Side-chain requirements of an antibody Fv against a bacterial toxin

The site on this bacterial toxin poses a mixed chemical problem. Its largely helical surface places hydrophobic side chains beside charged and polar ones, so a binder must cover the former without leaving the latter deprived of both water and a partner. All structures and outcomes here are computed, and none has been checked by experiment.

Target sequence: MPVTYHLTPDAQSDLIGIHRFTLAQWGTTQSKTYLSGLRQTILLLAETPSLGKNRPEVRMNVFSFPYSSHVIYYIQHEHQFVVFGILHKSMVPLAHLAEREII

Starting Fv sequence: VH: QVQLQQSGPRLVRPSQTLSLTCAISGDSVSNDDYGWSWIRQSPSRGLEWLGRTYWWDGWTNDYAVSVKSRITVNPDTSRNQFTLQLNSVTPEDTALYYCARSETLAFGLPGSFEYWGQGTLVTVSS VL: QSALTQPASVSGSPGQSITISCTGTSSDVMGYKIVSWYQQHPDKAPKVLLYEVSKRASGVSSRFSGSKSGNTASLTISGLQAEDQADYHCSSYANWEYQVFGGGTKLTVL

Predicted complex (target, then binder):
Amino acid sequence: MPVTYHLTPDAQSDLIGIHRFTLAQWGTTQSKTYLSGLRQTILLLAETPSLGKNRPEVRMNVFSFPYSSHVIYYIQHEHQFVVFGILHKSMVPLAHLAEREII
Amino acid sequence: QVQLQQSGPRLVRPSQTLSLTCAISGDSVSNDDYGWSWIRQSPSRGLEWLGRTYWWDGWTNDYAVSVKSRITVNPDTSRNQFTLQLNSVTPEDTALYYCARSETLAFGLPGSFEYWGQGTLVTVSS
Amino acid sequence: QSALTQPASVSGSPGQSITISCTGTSSDVMGYKIVSWYQQHPDKAPKVLLYEVSKRASGVSSRFSGSKSGNTASLTISGLQAEDQADYHCSSYANWEYQVFGGGTKLTVL
């Protein structure tokens, strides 16, 4: 069955890092609250991808959307909504996203 | 300290349903930090993850493609346990069955299997 | 159906170092950082040694270390001891299969 969104291996790695960091800094409850909000934001973007900002300097048809201390990077490819990066807002996107695969 | 105690029949006839239970002590099956899995081991296929149940804003299941048409993993919060049901078994389902707990990472991504039950050798034969 | 390949057996002498490889057939299997290693002694359940490629589980000796390069993860055991004689299994997250295990490696300490 198709999912409403797809996380690339790199995005999954970003997500695991966010989980570990928030758990260490804030404990279980605050970490899960943060991650639940992140998931809900991704679901909203999957339903309405036009909410994001077009980021052609990263790659054609790439969009970004802020969530708290992070920025979600995604692309819509045919019938699939793909998140390929979830970076801390202080990170330079090209330094971290340039060689990532979209699927 | 977390312990997983398995129970269930050790002999099942072909075409019947294999049912096993894993009782949890030292944790709760509804603890949303963890997922609850069944894994089997046979000489021909080694270790084989079968499926899990976990809580994330409601109960969620993931099943291995090889068994997803025949498998059900259910939590039982009142008895603090979870079960395996594998329908329509054949001799190919003969294996040592384990239950195991793993961390549920963000968005349901699985962690490692930290705690394992003692194992139940199930033989499927006439 | 293992998408992870391990050598069937390896051997070494006490005090030596050995490495067990675990190679995925594609990036859909080994493109992730969700790789674990398990030790299994006869008649016992597996015991996690490493998770997330290289992190040691609680109580695991620093003689056990892990790494990953491309589609291959490696478990290295330094200073081999007799009690290290066991089966070793790798596992990885895999797209659509969720979790897969390698076929296992029997380590003999001579």

HC and LC denote the antibody's heavy and light chains, and numbering runs sequentially along each chain. In the starting model, Leu105, Ala106, Phe107 and Leu109 of the HC loop CDR-H3 lie against the toxin. HC Glu103 and LC Glu52 form salt bridges with target Arg20, and HC Asp33 pairs with target Lys32. LC Tyr32, Ile34 and Tyr93 together cover target Pro9, Gln12 and Ile16. Each variant is made from, and compared with, the parent sequence, meaning the best design up to that point.

(1) Once HC phenylalanine 107 to asparagine and HC leucine 109 to phenylalanine are introduced, the Fv is predicted to bind the target far more loosely. In the parent, HC Phe107 sits among target Tyr5, Leu7, Leu15, Leu38, Arg39 and Ile42, while HC Leu109 rests against target Gln12 and Ile16. The variant cannot be placed reliably on the toxin. A small polar amide probably suits the largely hydrophobic pocket poorly, and a ring at HC 109 may crowd the helix, but the two effects cannot be separated. Neither mutation is kept.

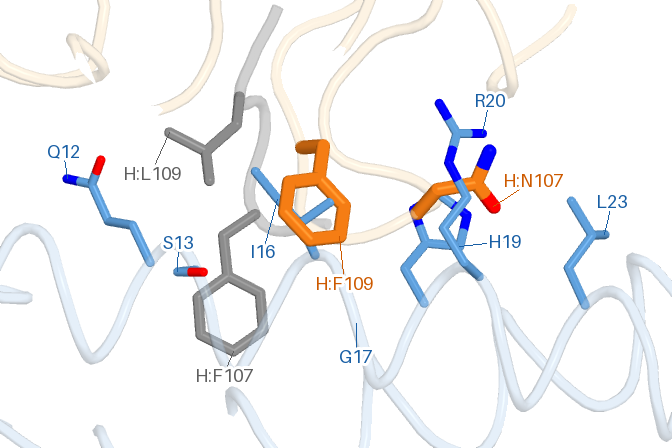
HC phenylalanine 107 to asparagine and leucine 109 to phenylalanine are overlaid on the parent's pose near target Gln12, Ile16 and His19, with old side chains gray, new ones orange and target residues blue. Dashes in these pictures mark polar contacts in a single prediction; the text follows the consensus of the predictions, so the two can differ.

(2) The HC phenylalanine 107 to isoleucine variant is predicted to bind the target far worse. The ring's contacts with target Tyr5, Leu15, Leu38 and their neighbours give way to a model with no dependable binding mode. Isoleucine is also nonpolar, so hydrophobicity alone appears insufficient: a shorter, branched side chain probably cannot span the pocket as the flat ring does. The parent sequence is unchanged.

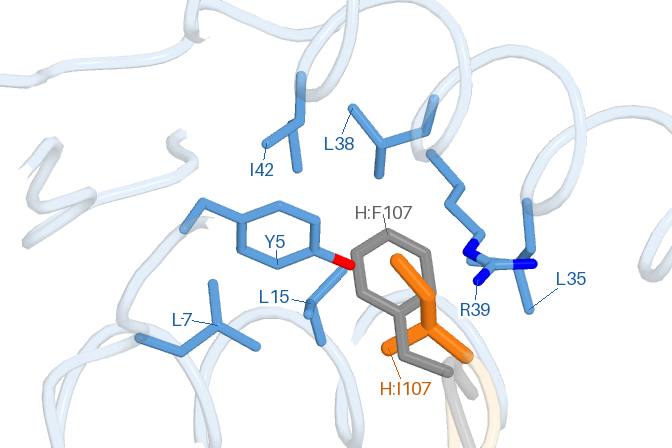
HC phenylalanine 107 to isoleucine is shown among target Tyr5, Leu7, Leu15, Leu38 and Ile42.

(3) HC tryptophan 56 to tyrosine, compared with the parent sequence, is predicted to enhance affinity greatly. This CDR-H2 residue lies at the rim of the interface, where tryptophan grazes target Ser36 and Arg39 and tyrosine grazes only Arg39. Such faint contacts do not explain so large a gain, although a smaller ring bearing a hydroxyl may be easier to accommodate at a polar edge. The mutation is carried forward.

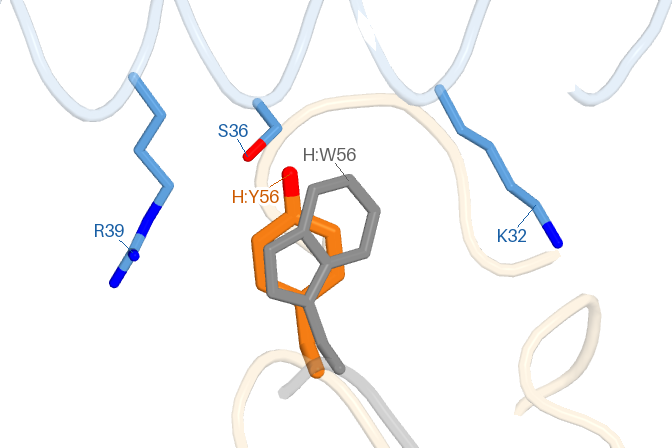
HC tryptophan 56 to tyrosine is shown beside target Lys32, Ser36 and Arg39.

(4) The paired substitutions LC glutamate 52 to leucine and LC tryptophan 96 to histidine sharply reduce predicted affinity. In the parent, LC Glu52 of CDR-L2 forms a salt bridge with target Arg20, whereas LC Trp96 of CDR-L3 only brushes target His6, Leu7 and Gln12. The variant's orientation is too uncertain to assign contacts. Leucine cannot balance the arginine's charge, which is a plausible cause, but the histidine may also contribute. Both mutations are dropped.

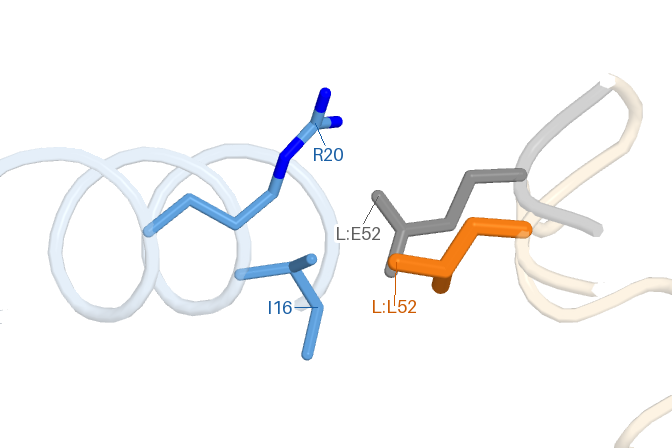
LC glutamate 52 to leucine is shown with target Ile16 and Arg20.

(5) With HC alanine 106 to phenylalanine in place, the Fv is expected to bind much more loosely. The alanine fits against target Leu15, His19 and Leu35, and its backbone forms a hydrogen bond with His19. No well-defined complex emerges with phenylalanine. Where a loop approaches this closely, there is probably room for a methyl group but not a ring, which would push the backbone away from its partner. Alanine is retained.

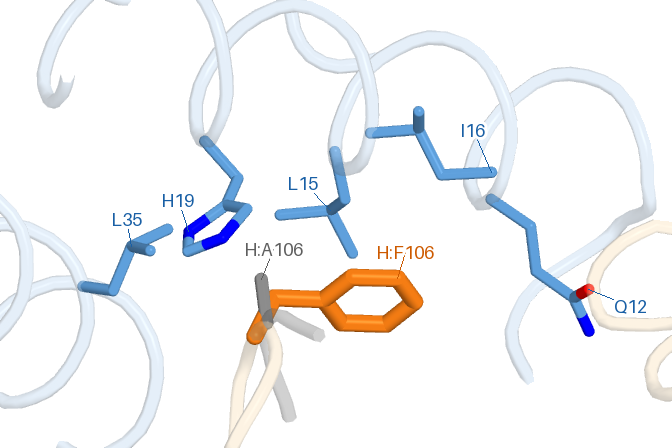
HC alanine 106 to phenylalanine is shown among target Leu15, Ile16, His19 and Leu35.

(6) The HC phenylalanine 107 to leucine variant binds the target far worse in the prediction. The parent's ring contacts target Tyr5, Leu15, Leu38, Arg39 and Ile42, and the variant has no reliable placement. Leucine branches farther from the backbone than the isoleucine of variant 2 yet also fares badly, suggesting that the pocket needs the size and flatness of the ring. Aromatic interactions with target Tyr5 or Arg39 could also matter. The parent sequence stands.

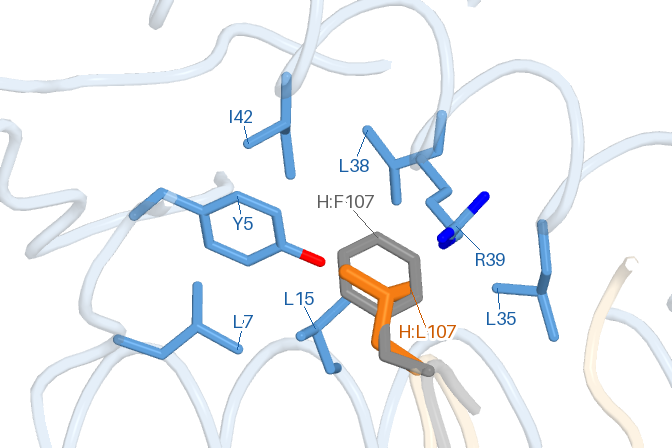
HC phenylalanine 107 to leucine is shown among target Tyr5, Leu15, Leu38, Arg39 and Ile42.

(7) HC leucine 105 to glutamine, relative to the parent sequence, is predicted to reduce affinity severely. Leucine lies across target Ile16 and His19, which are about a helical turn apart, while the glutamine variant gives no trustworthy geometry. An amide pays a price for leaving water, and this patch probably offers too little hydrogen bonding in return. The mutation is not kept.

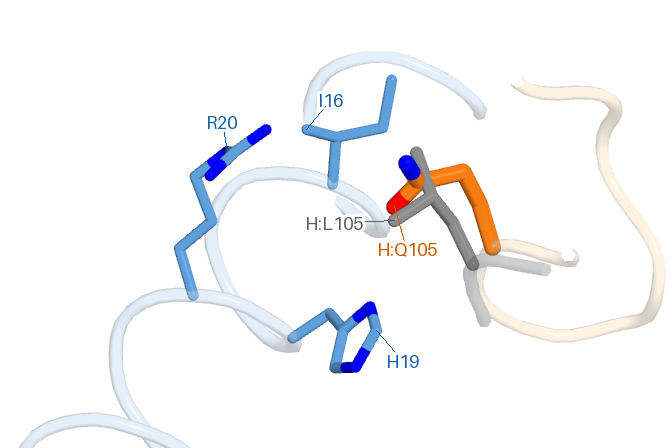
HC leucine 105 to glutamine is shown with target Ile16, His19 and Arg20.

(8) The HC glutamate 103 to lysine substitution greatly reduces computed affinity. It removes a salt bridge to target Arg20, and the position of the Fv becomes uncertain. The charge reversal would put a cation beside an arginine that already has LC Lys55 nearby, so repulsion probably compounds the lost attraction. Glutamate stays in the parent sequence.

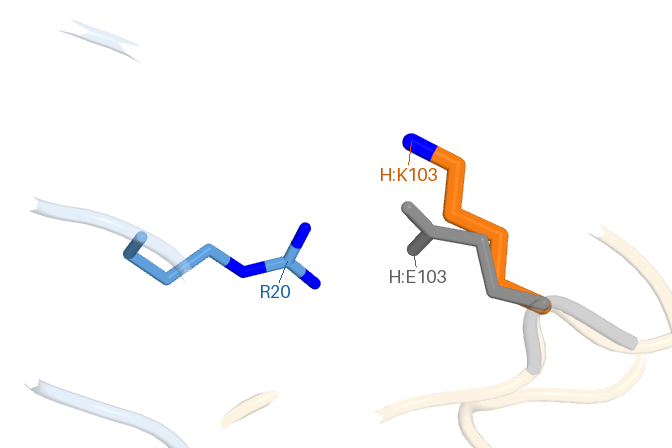
HC glutamate 103 to lysine is overlaid on the parent's pose beside target Arg20.

(9) Once HC tyrosine 56 to tryptophan and HC glutamate 103 to aspartate are introduced, modelled binding becomes far looser. The parent has a light contact between HC Tyr56 and target Arg39 and a salt bridge between HC Glu103 and target Arg20; neither new residue can be located with confidence. The first mutation undoes variant 3 and could account for a large loss by itself. Aspartate keeps the charge but is one methylene shorter and may reach the arginine less well, although this comparison does not isolate that effect. Neither mutation is retained.

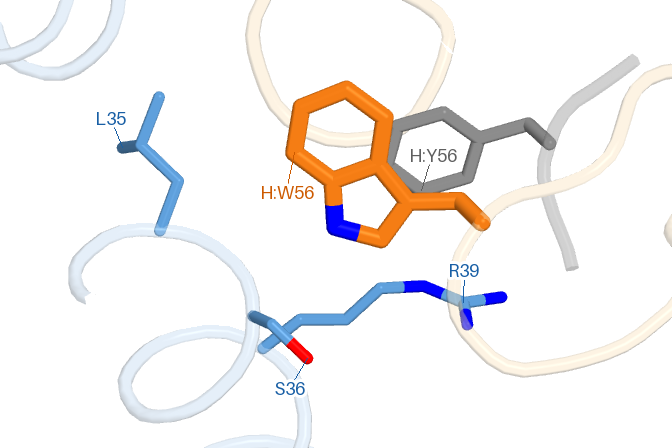
HC tyrosine 56 to tryptophan is shown near target Leu35, Ser36 and Arg39.

(10) The variant combining HC phenylalanine 107 to methionine with HC leucine 109 to isoleucine is predicted to bind far worse. The parent residues fill the pocket around target Leu15 and cover target Gln12 and Ile16, respectively, whereas the variant has no clear binding mode. Flexible methionine may be a poor substitute for a rigid ring, consistent with variants 2 and 6. The share due to altered branching at HC 109 is unknown. The parent sequence is unchanged.

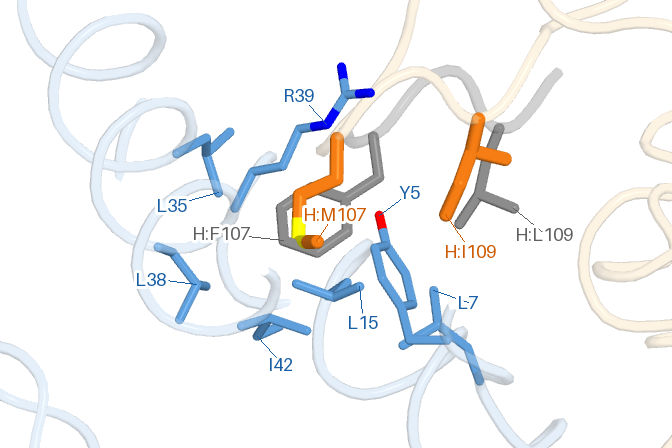
HC phenylalanine 107 to methionine and leucine 109 to isoleucine are shown with target Tyr5, Leu15, Leu38 and Ile42.

(11) HC leucine 105 to proline together with LC methionine 30 to glycine is predicted to reduce affinity greatly relative to the parent sequence. HC Leu105 contacts target Ile16 and His19, while LC Met30 in CDR-L1 makes no consistent contact at this stage. The variant complex is poorly defined. Proline shortens the side chain and restricts the backbone, so it may distort CDR-H3, but added flexibility from glycine in CDR-L1 cannot be excluded. Both mutations are set aside.

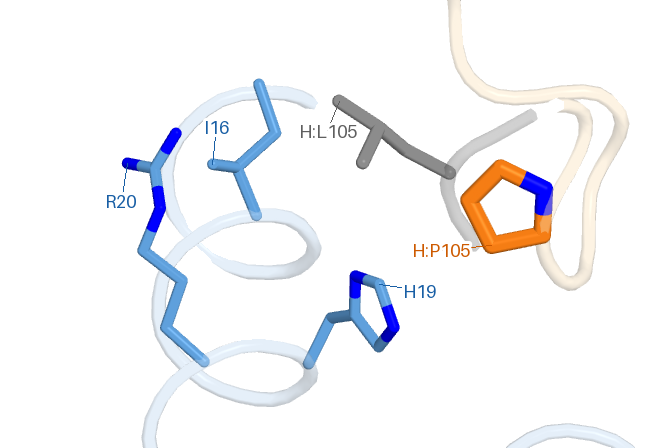
HC leucine 105 to proline is shown with target Ile16, His19 and Arg20.

(12) The LC tryptophan 96 to isoleucine substitution enhances predicted affinity for the target. Tryptophan makes only glancing contact with target His6, Leu7 and Gln12, and isoleucine has no persistent contact at all. No new interaction accounts for the gain; removing a bulky rim residue may simply let the rest of the interface settle more easily. This variant becomes the parent sequence and retains HC Tyr56.

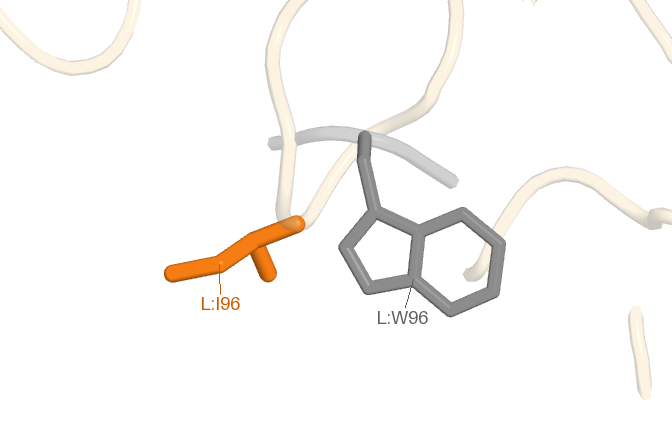
LC tryptophan 96 to isoleucine is shown with the earlier Fv overlaid on the variant's pose and no target residue near enough to draw.

(13) With HC leucine 105 to threonine in place, the Fv is predicted to bind far more loosely. In the current parent the leucine rests against target His19, and with threonine no credible arrangement is obtained. Threonine is shorter, partly polar and branched next to the backbone, so it probably cannot cover the same surface. Together with variant 7, this points to a need for nonpolar contact here. Leucine is kept.

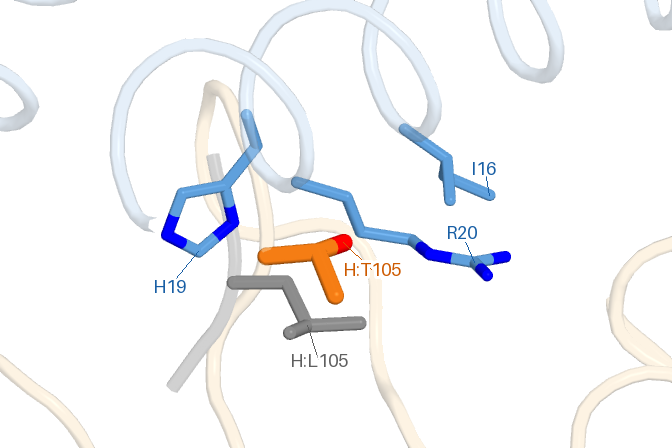
HC leucine 105 to threonine is shown with target Ile16, His19 and Arg20.

(14) The variant carrying HC leucine 105 to phenylalanine and LC isoleucine 34 to phenylalanine is expected to bind much worse. Each ring keeps its predecessor's partner, target His19 for HC 105 and target Ile16 for LC 34 in CDR-L1. However, the Fv shifts: HC Glu103 loses its salt bridge with target Arg20, and HC Ala106 loses its packing against target Leu15 and His19. The added bulk seems to preserve local contact at the expense of neighbouring interactions, though either ring or both could be responsible. Neither is carried forward.

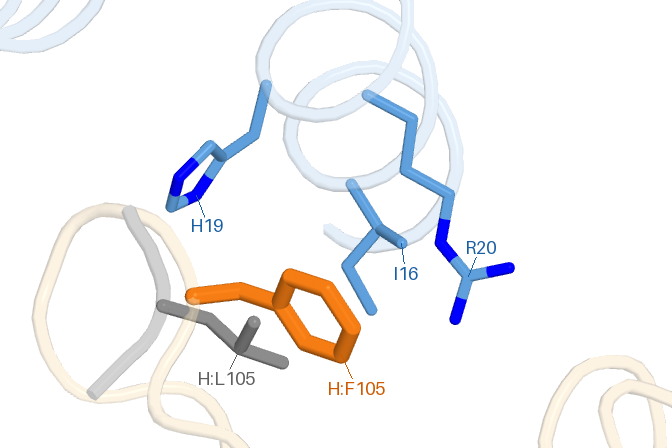
HC leucine 105 to phenylalanine is shown with target Ile16, His19 and Arg20.

(15) LC glycine 31 to isoleucine with LC tyrosine 32 to lysine, compared with the parent sequence, is predicted to enhance affinity. In CDR-L1, the tyrosine lies against target Pro9 and Gln12. Lysine keeps the Pro9 contact and exchanges Gln12 for target Asp10, with which it both packs and forms a salt bridge. LC Gly31 skims target Pro9, whereas the isoleucine has no stable contact. Elsewhere, HC Leu109 gains packing against target Ile16 relative to the parent. The new charge pair is a likely contributor, but neither mutation is tested alone. Both enter the parent sequence.

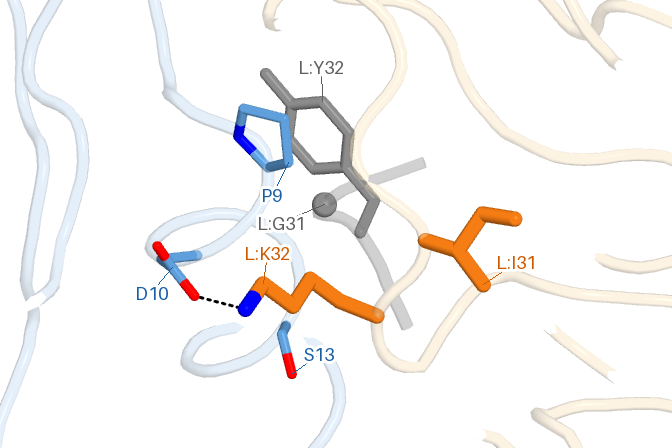
LC glycine 31 to isoleucine and tyrosine 32 to lysine are shown near target Pro9, Asp10 and Ser13, with the earlier Fv overlaid on the variant's pose.

(16) The LC tyrosine 93 to leucine substitution is roughly neutral with respect to predicted affinity. This CDR-L3 tyrosine packs against target Gln12, which leucine only just reaches. Since thinning the contact changes little, the ring probably contributes little to binding. With no clear gain, the parent sequence keeps its tyrosine.

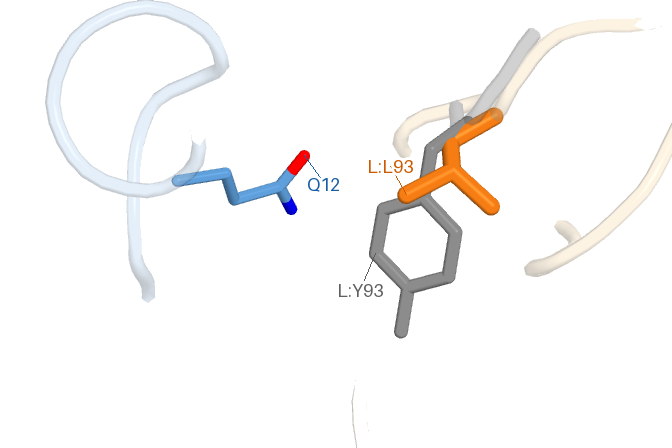
LC tyrosine 93 to leucine is shown beside target Gln12.

The best design overall is variant 15, which has a confidently modelled interface and is predicted to bind far better than the starting Fv. It carries HC tryptophan 56 to tyrosine, LC glycine 31 to isoleucine, LC tyrosine 32 to lysine and LC tryptophan 96 to isoleucine.

Final Fv sequence: VH: QVQLQQSGPRLVRPSQTLSLTCAISGDSVSNDDYGWSWIRQSPSRGLEWLGRTYWYDGWTNDYAVSVKSRITVNPDTSRNQFTLQLNSVTPEDTALYYCARSETLAFGLPGSFEYWGQGTLVTVSS VL: QSALTQPASVSGSPGQSITISCTGTSSDVMIKKIVSWYQQHPDKAPKVLLYEVSKRASGVSSRFSGSKSGNTASLTISGLQAEDQADYHCSSYANIEYQVFGGGTKLTVL

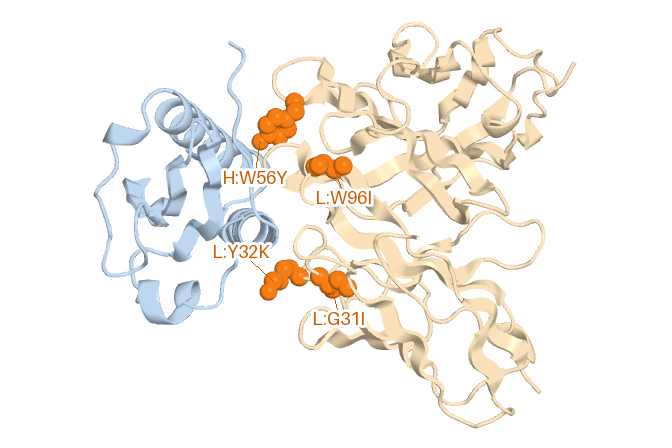
The whole final complex is shown with the target in pale blue, the Fv in pale orange and side chains that differ from the start as orange spheres.

For this target, the predictions favor a closely fitted hydrophobic centre supplied by CDR-H3. This means phenylalanine at HC 107 for the pocket lined by target Tyr5, Leu7, Leu15, Leu38, Arg39 and Ile42, a small residue at HC 106 with its backbone near target His19, and leucine at HC 105 over target Ile16 and His19. HC Leu109 and LC Ile34 add aliphatic cover around target Ile16, although neither is varied alone.

Around that centre, the predictions favor complementary charges: glutamates at HC 103 and LC 52 for target Arg20, and lysine at LC 32 for target Asp10, with the most direct evidence at HC 103. The final model also pairs HC Asp32 and Asp33 with target Lys32 and HC Asp57 with target Arg39, though no variant tests these. At the rim, tyrosine at HC 56 and isoleucine at LC 96 are preferred to tryptophan, and LC 93 tolerates leucine. The changes they advise against are aliphatic replacements for the HC 107 ring, polar side chains at HC 105, bulk at HC 106 and positive charge at HC 103.